# Nanobody mutations against a bacterial alpha/beta hydrolase family protein

Target, a bacterial alpha/beta hydrolase family protein: MWLAGFSFGSYISIAHARQLDAAALISVAPPVGRWPFDALALPGCPWLVVQGENDEVVDPQAVFDFVERLESKPVLIRMPDTGHFFHRRLMDLRGAVRHAIRGWLPPPREVT

Starting nanobody (both chains numbered sequentially): QVQLQESGGGLVQAGGSLRLSCAASERISSLFAVGWFRQAPGREREFLAQIVWSPDFRYYAESVKDRTTISRDNAKNTVYLEMNNLNADDTGIYFCAAARDDPGLYERFYDYWGQGTQVTVSS

This is the structural model for those sequences.
């Protein structure tokens, strides 16, 4: 099972990823400066974090610093010229996520 | 603008309970969260509890989580705070606050504030 969350939803999905035995986790615009992310039990699975560099709700630097402090770092995508709601950037977000997780998907011929 | 009105304060005996209400002037479902704070004499205002409307998520300050419950009644447009096993350190002015966007745990991100209700715990 894969978990994904946006903003506050990313705090909830990170907090429960280990309990739910998540196979992968995608966190978009996690509100690091607003909730105690350092107190969370970290996921034990492949983990992608996506953060807009012009986010007007979540301090991007707080997200980048949080990721940098982790011993087992997630993949971090920093999206330039991108706010909290990814206005006019949703296709870029989809493309970035698909590209980053491509190696986590089983190849079709290996599914035999 | 959202107006908030706290009620249920007053004098309480040590070991007793408080039950506070926060009534809102518009549908609470249009808000992200409602929180409770308190200010003891001579101290800074402190976060106690928050309820997020959708999803229904509740968060409590560590110092009070074992004896505190936040709840809501959608039909009455009201959020409640219940705290048990009170002691003198619980004396203060209790405020409810509301936010349209995720305020996290920080009072500066709450947009609307009630006037507060006094709770006094006697021994």
């Amino acid at each position: 099972m894969w978990l994904a969350g946006f903003s506050f939803g990313s705090y909830i999905s990170i907090a429960h990823a280990r309990q739910l035995d998540a196979a992968a986790l995608i966190s978009v615009a996690p509100p690091v400066g607003r909730w105690p992310f350092d107190a969370l039990a970290l996921p034990g699975c492949p983990w992608l974090v996506v953060q807009g560099e012009n986010d007007e709700v979540v301090d991007p630097q707080a997200v980048f610093d949080f990721v940098e402090r982790l011993e087992s770092k997630p993949v971090l995508i920093r999206m330039p010229d991108t706010g909290h709601f990814f206005h006019r950037r949703l296709m870029d977000l989809r493309g970035a996520v698909r590209h980053a997780i491509r190696g986590w998907l089983p190849p079709p011929r290996e599914v035999t | 603008q959202v107006q908030l009105q706290e009620s249920g304060g007053g004098l309480v005996q040590a070991g007793g309970s408080l039950r506070l209400s926060c009534a809102a002037s518009e549908r609470i479902s249009s808000l992200f969260a409602v929180g409770w704070f308190r200010q003891a004499p001579g101290r800074e205002r402190e976060f106690l509890a928050q309820i997020v409307w959708s999803p229904d998520f509740r968060y409590y300050a560590e110092s009070v989580k074992d004896r505190t419950t936040i709840s809501r009644d959608n039909a009455k447009n009201t959020v409640y705070l219940e705290m048990n096993n009170l002691n003198a350190d619980d004396t203060g002015i209790y405020f409810c606050a509301a936010a349209r966007d995720d305020p996290g745990l920080y009072e500066r991100f709450y947009d609307y504030w009630g006037q507060g209700t006094q709770v006094t715990v006697s021994s």

All structures and binding outcomes here came from computation, and none was measured.

## CDR3 and the target's R34

The first candidate changed the binder's G to M at position 104 and F to E at position 109, both in CDR3. G104 had grazed the target's R34 and W35, while F109 lay against R34. Seemingly, its predicted affinity was lower than that of the starting design, which remained the parent. No reliable binding geometry emerged. Glutamate can pair with arginine, but any such benefit may have been outweighed by losing a ring or crowding the glycine site.

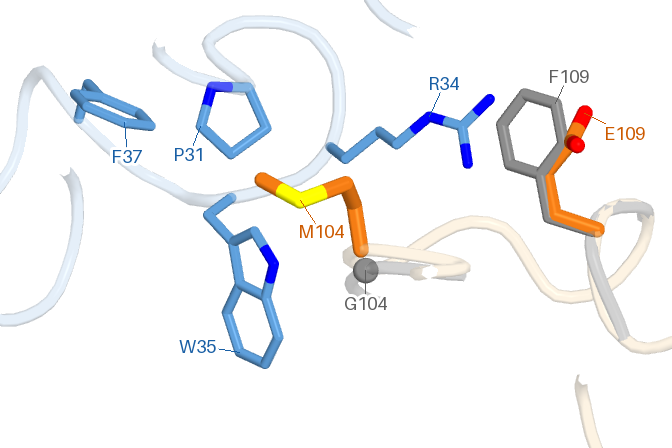
G to M at 104 and F to E at 109, overlaid on the parent's pose near target R34 and W35, with old side chains gray, new ones orange and target residues blue. Dashes in these pictures mark polar contacts in a single prediction; the text follows the consensus of the predictions, so the two can differ.

Next came Y to V at position 106, another CDR3 residue resting on target R34. So here's the deal with this variant: it was predicted to bind far better, and it became the parent. V106 still touched R34, so the contacts alone didn't explain the gain. A compact side chain may simply have fitted more easily beside the arginine.

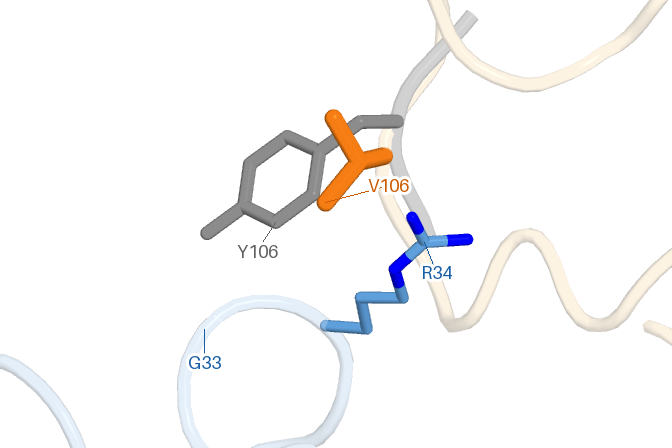
Y to V at 106, with target G33 and R34.

## CDR2 and CDR3 around the target's W35

The following candidate changed Y to R at position 59, where the CDR2 tyrosine leaned on target W35. The predicted call against the parent: far worse. The model could not place the binder with confidence. A flexible, charged arginine was probably a poor substitute for a flat ring against tryptophan.

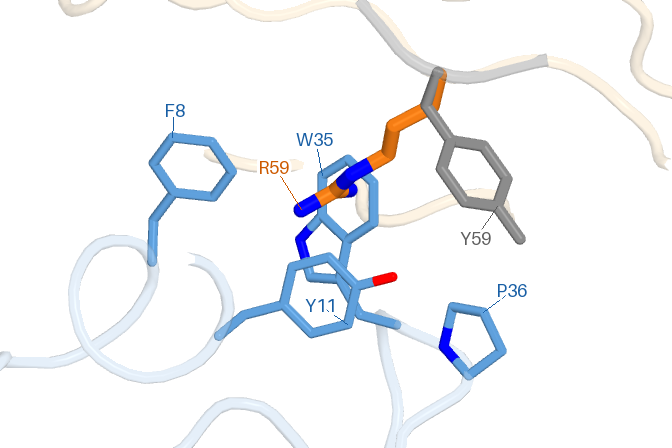
Y to R at 59, overlaid on the parent's pose near target F8, Y11, W35 and P36.

Then came D to F at position 102 with P to R at position 103. The binder's D102 had touched target F8 and W35, hydrogen bonding to W35 and making a backbone hydrogen bond with R34; P103 only brushed R34. What the pair did, basically, was sharply reduce predicted binding. No dependable pose resulted. Phenylalanine lacks aspartate's hydrogen-bonding side chain, and the new arginine might have repelled R34.

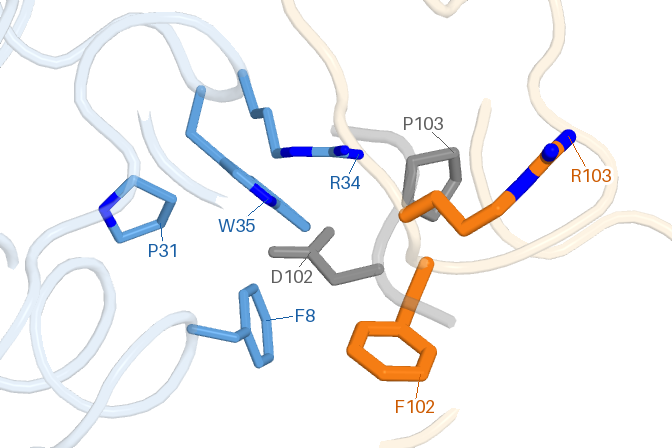
D to F at 102 and P to R at 103, with target F8, R34 and W35.

Another candidate combined Y to R at position 59, D to E at position 102 and F to M at position 109, altering the W35 contact, the hydrogen-bonding site and an R34 contact. Its predicted affinity seemed far below the parent's, and its placement was uncertain. Arginine at 59 had already been costly alone, so this said little about the other mutations.

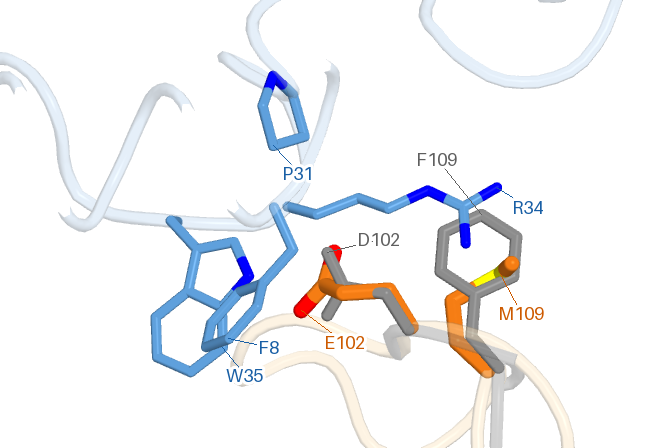
D to E at 102 and F to M at 109, overlaid on the parent's pose near target F8, R34 and W35.

V to E at position 52 was tried with Y to M at position 59 and F to I at position 109. The original residues met target F8, W35 and R34, respectively. Here's the deal with this trio: it was predicted to bind far worse, with no trustworthy complex. Placing a charge against F8 and removing two rings were both plausible causes.

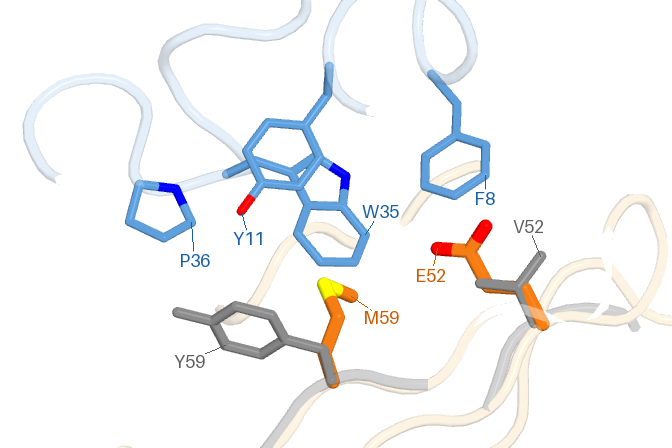
Y to M at 59 and V to E at 52, overlaid on the parent's pose near target F8, Y11 and W35.

The next pair was V to M at position 52, against target F8, and D to E at position 102, the hydrogen-bonding site. The computed call: far worse than the parent. The binder found no convincing orientation. Both mutations kept the general chemistry but lengthened the side chain, suggesting a tight fit at one or both sites.

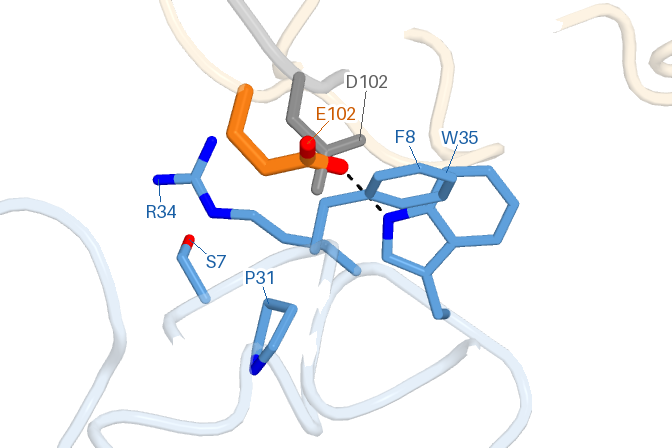
D to E at 102, with target F8, P31, R34 and W35.

Y to N at position 59 then replaced the ring beside target W35 with a small amide. What this did, basically, was cut predicted binding heavily, leaving the pose unresolved. With two different polar replacements each costly alone, the tyrosine's broad aromatic surface looked important.

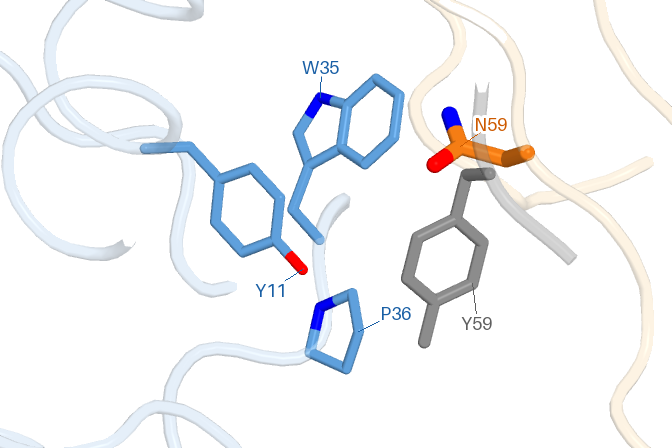
Y to N at 59, with target Y11, W35 and P36.

P to S at position 103 came with L to I at position 105. P103 skimmed target R34, while L105 shared a backbone-to-backbone hydrogen bond with R34 and nestled against W35 and P36. Seemingly, predicted affinity was far lower than the parent's. No pose was credible. Losing proline could have loosened CDR3, though isoleucine's different branching could not be ruled out here.

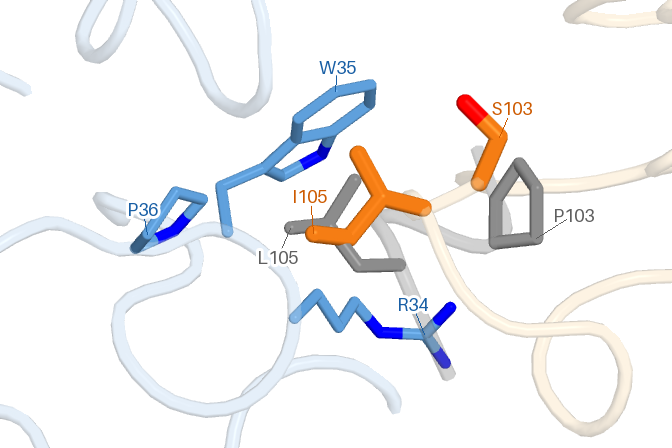
L to I at 105 and P to S at 103, with target R34, W35 and P36.

A further candidate carried V to W at position 52, D to F at position 102 and F to E at position 109. These residues had supplied an F8 contact, hydrogen bonds to the target's loop and an R34 contact. So here's the deal: predicted binding was far worse, and the docking was unreliable. Two bulky rings may have overcrowded the area around target F8.

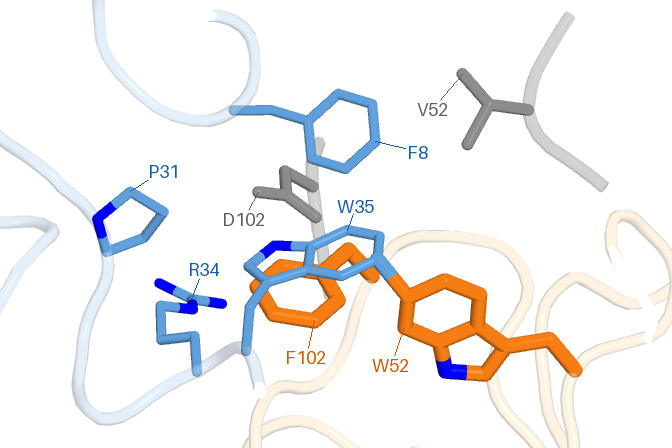
D to F at 102 and V to W at 52, with target F8, R34 and W35.

## Contacts spanning the target's F8, R34 and W35

The binder next received F to V at position 32, G to K at position 104 and F to Y at position 109. F32, in CDR1, had rested on target F8, G104 lay at the edge of R34 and W35, and F109 met R34. The predicted call: far worse, without a well-defined pose. Valine may have left a gap at F8, or lysine may have put unwelcome positive charge near R34.

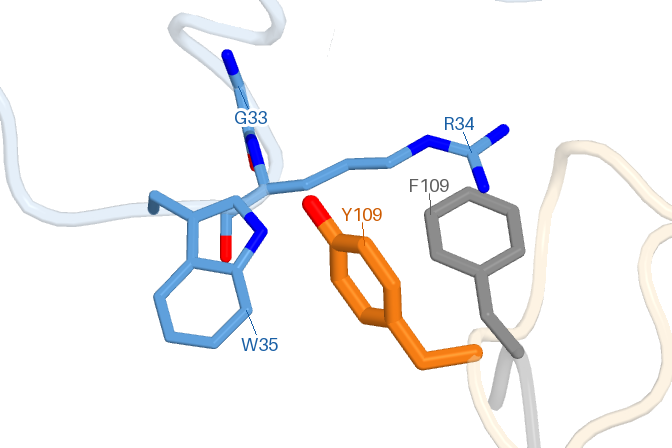
F to Y at 109, overlaid on the parent's pose near target G33, R34 and W35.

Q to M at position 50, a CDR2 residue touching target W35, was paired with F to Y at position 109, beside R34. What these did, basically, was boost predicted binding, and both joined V106 in the new parent. M50 and Y109 kept the same partners. Methionine plausibly gave the tryptophan a more hydrophobic neighbor, while tyrosine preserved a ring against arginine, but their contributions could not be separated.

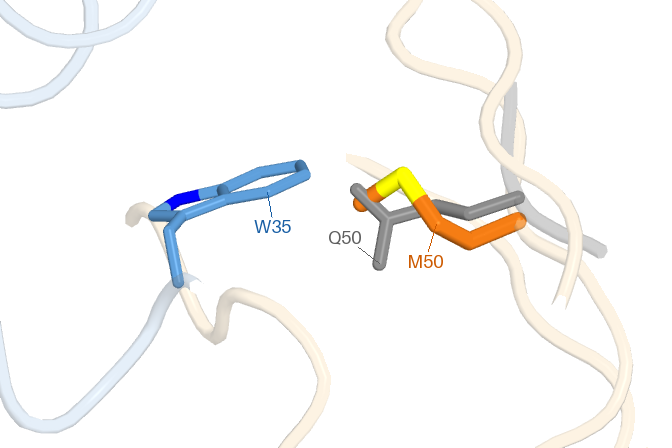
Q to M at 50, with target W35.

Then came F to V at position 57, V to Q at position 106 and Y to E at position 109. F57, in CDR2, had spanned target F8, I12 and W35; the other two flanked R34. Predicted affinity appeared far lower than the new parent's, and the model settled on no clear arrangement. Valine probably could not bridge that hydrophobic patch, although making both R34 contacts more polar may also have hurt.

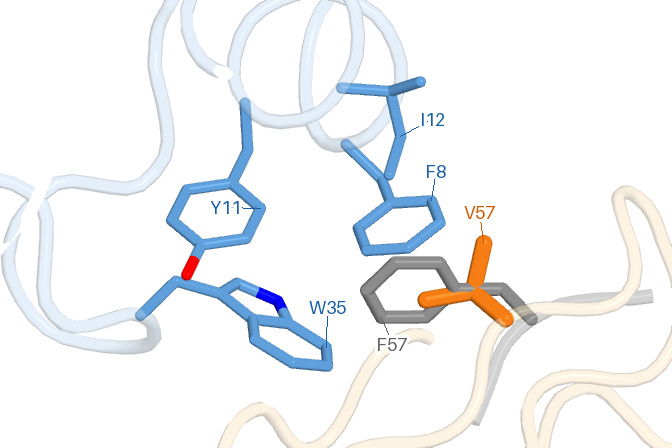
F to V at 57, with target F8, Y11, I12 and W35.

Another candidate had F to Y at position 32 and P to Y at position 55, both contacts of target F8, plus Y to K at position 109, against R34. Here's the deal with this one: it was predicted to bind far worse. Y55 still met F8, but Y32 hardly reached it, and the binder's D102 lost its F8 contact. K109 sat close to the similarly charged R34. Repulsion and a disturbed fit around F8 probably both contributed.

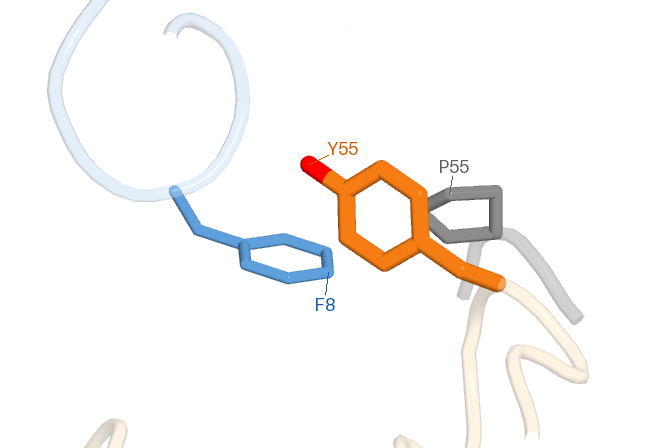
P to Y at 55, with target F8.

F to N at position 57 was combined with L to D at position 105. Between them, the old side chains had covered target F8, I12, W35 and P36. The modelled call: far worse, with no secure placement. Polar groups on both sides of W35 likely gave up too much hydrophobic contact.

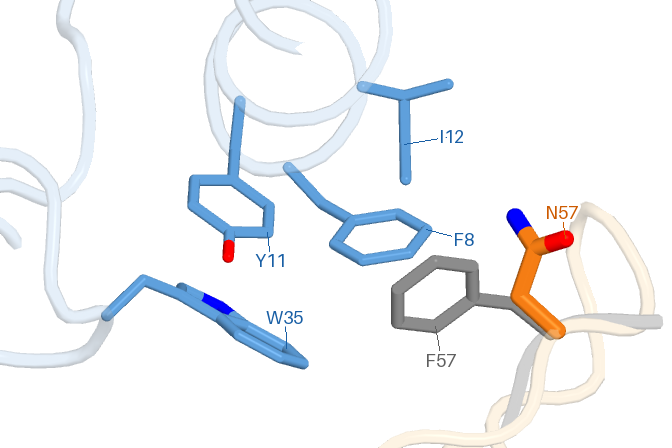
F to N at 57, overlaid on the parent's pose near target F8, I12 and W35.

The next mutations were P to V at position 55, D to G at position 101 and L to I at position 105. P55 touched target F8, D101 had no consistent partner, and L105 held the R34 backbone while contacting W35 and P36. What they did, basically, was raise predicted binding, so all three entered the parent.

V55 only grazed F8, G101 had no steady contact either, and I105 retained all of leucine's interactions. The contacts left the gain unexplained, though altered loop flexibility was possible. Isoleucine's acceptance here cast more suspicion on serine at 103 in the earlier pair.

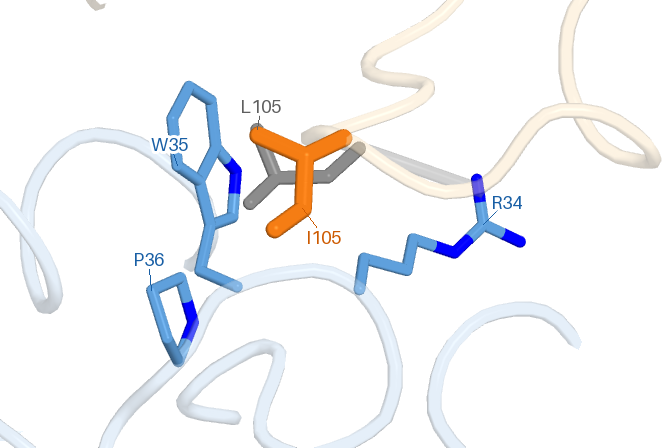
L to I at 105, with target R34, W35 and P36.

## The binder's loops along the target's R34 to P36

P to V at position 103 and G to S at position 104, both lightly touching the target's loop, were tried with Y to P at position 109, against R34. Seemingly, predicted affinity fell far below the updated parent's. The pose was indeterminate. Moving proline and removing glycine could have reshaped CDR3, in addition to the loss of a ring.

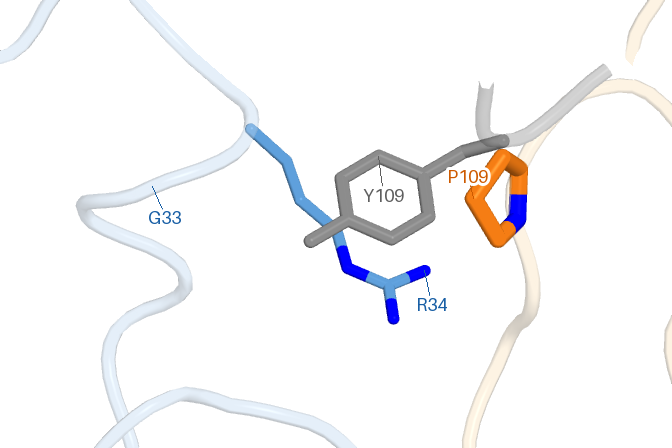
Y to P at 109, overlaid on the parent's pose near target G33 and R34.

M to I at position 50 came with F to G at position 57 and D to S at position 102. All three originals touched target W35; F57 also reached F8 and I12, and D102 touched F8 and supplied hydrogen bonds. So here's the deal: predicted binding was far worse, with no believable complex. Removing the ring and the carboxylate probably stripped away much of the support around W35.

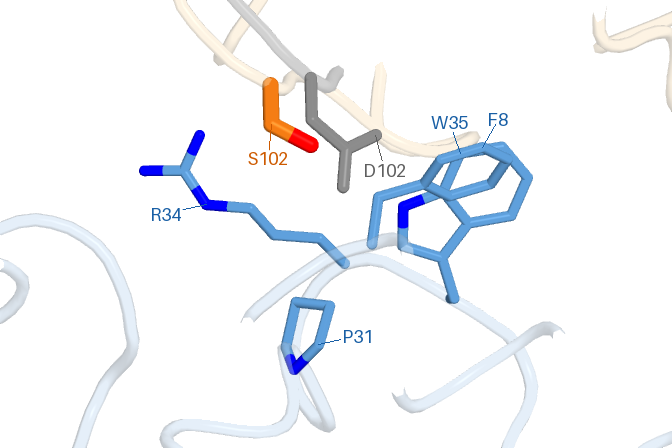
D to S at 102, with target F8, P31, R34 and W35.

Y to L at position 59 was combined with P to Q at position 103 and G to P at position 104. In this parent, Y59 contacted target W35 and P36, while the other two made only glancing contact with that loop. The predicted call: far worse, again without a firm pose. Leucine may not have matched the ring's surface, and proline at 104 may have forced a different turn.

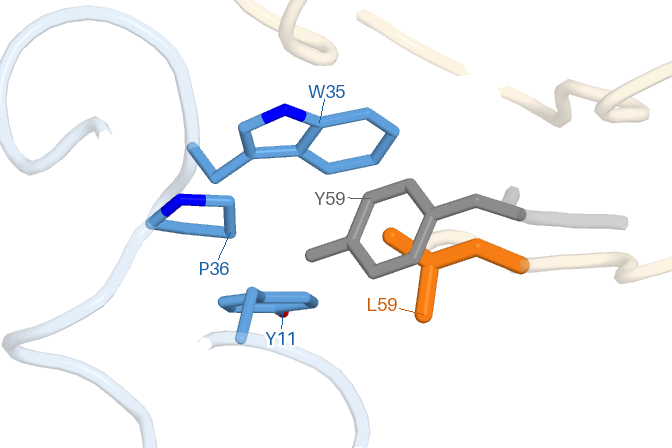
Y to L at 59, with target Y11, W35 and P36.

## The interface as a whole

The best design carried M50, V55, G101, I105, V106 and Y109. It was predicted to bind far better than the starting nanobody, with moderate confidence in the modelled interface.

Final sequence: QVQLQESGGGLVQAGGSLRLSCAASERISSLFAVGWFRQAPGREREFLAMIVWSVDFRYYAESVKDRTTISRDNAKNTVYLEMNNLNADDTGIYFCAAARGDPGIVERYYDYWGQGTQVTVSS

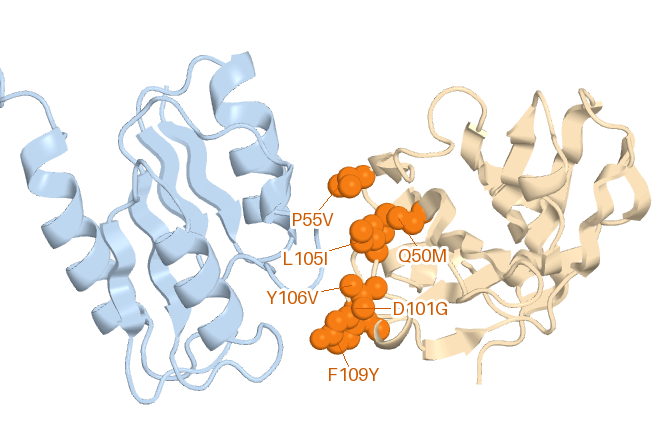
The final complex, with the target pale blue, the binder pale orange and side chains that differ from the start shown as orange spheres.

The predictions favored hydrophobic coverage of the target's F8, I12 and W35. On the binder, F32 and V52 met F8, F57 bridged all three, and M50 and Y59 supported W35. The case for a ring at 59 was the most direct, since two replacements were tested alone.

Along the target's R34 to P36, the predictions favored the short, hydrogen-bonding D102 and a branched hydrophobic residue at 105, with its backbone bond to R34 intact. Beside R34, they preferred compact valine at 106, the only improvement isolated to one mutation, and an aromatic ring at 109.

They argued against polar replacements on the hydrophobic patch, charge of either sign at 109, larger side chains at 52, and changes to D102, P103 or G104. Apart from position 59, those warnings came from combined mutations, so they are less certain for any single site.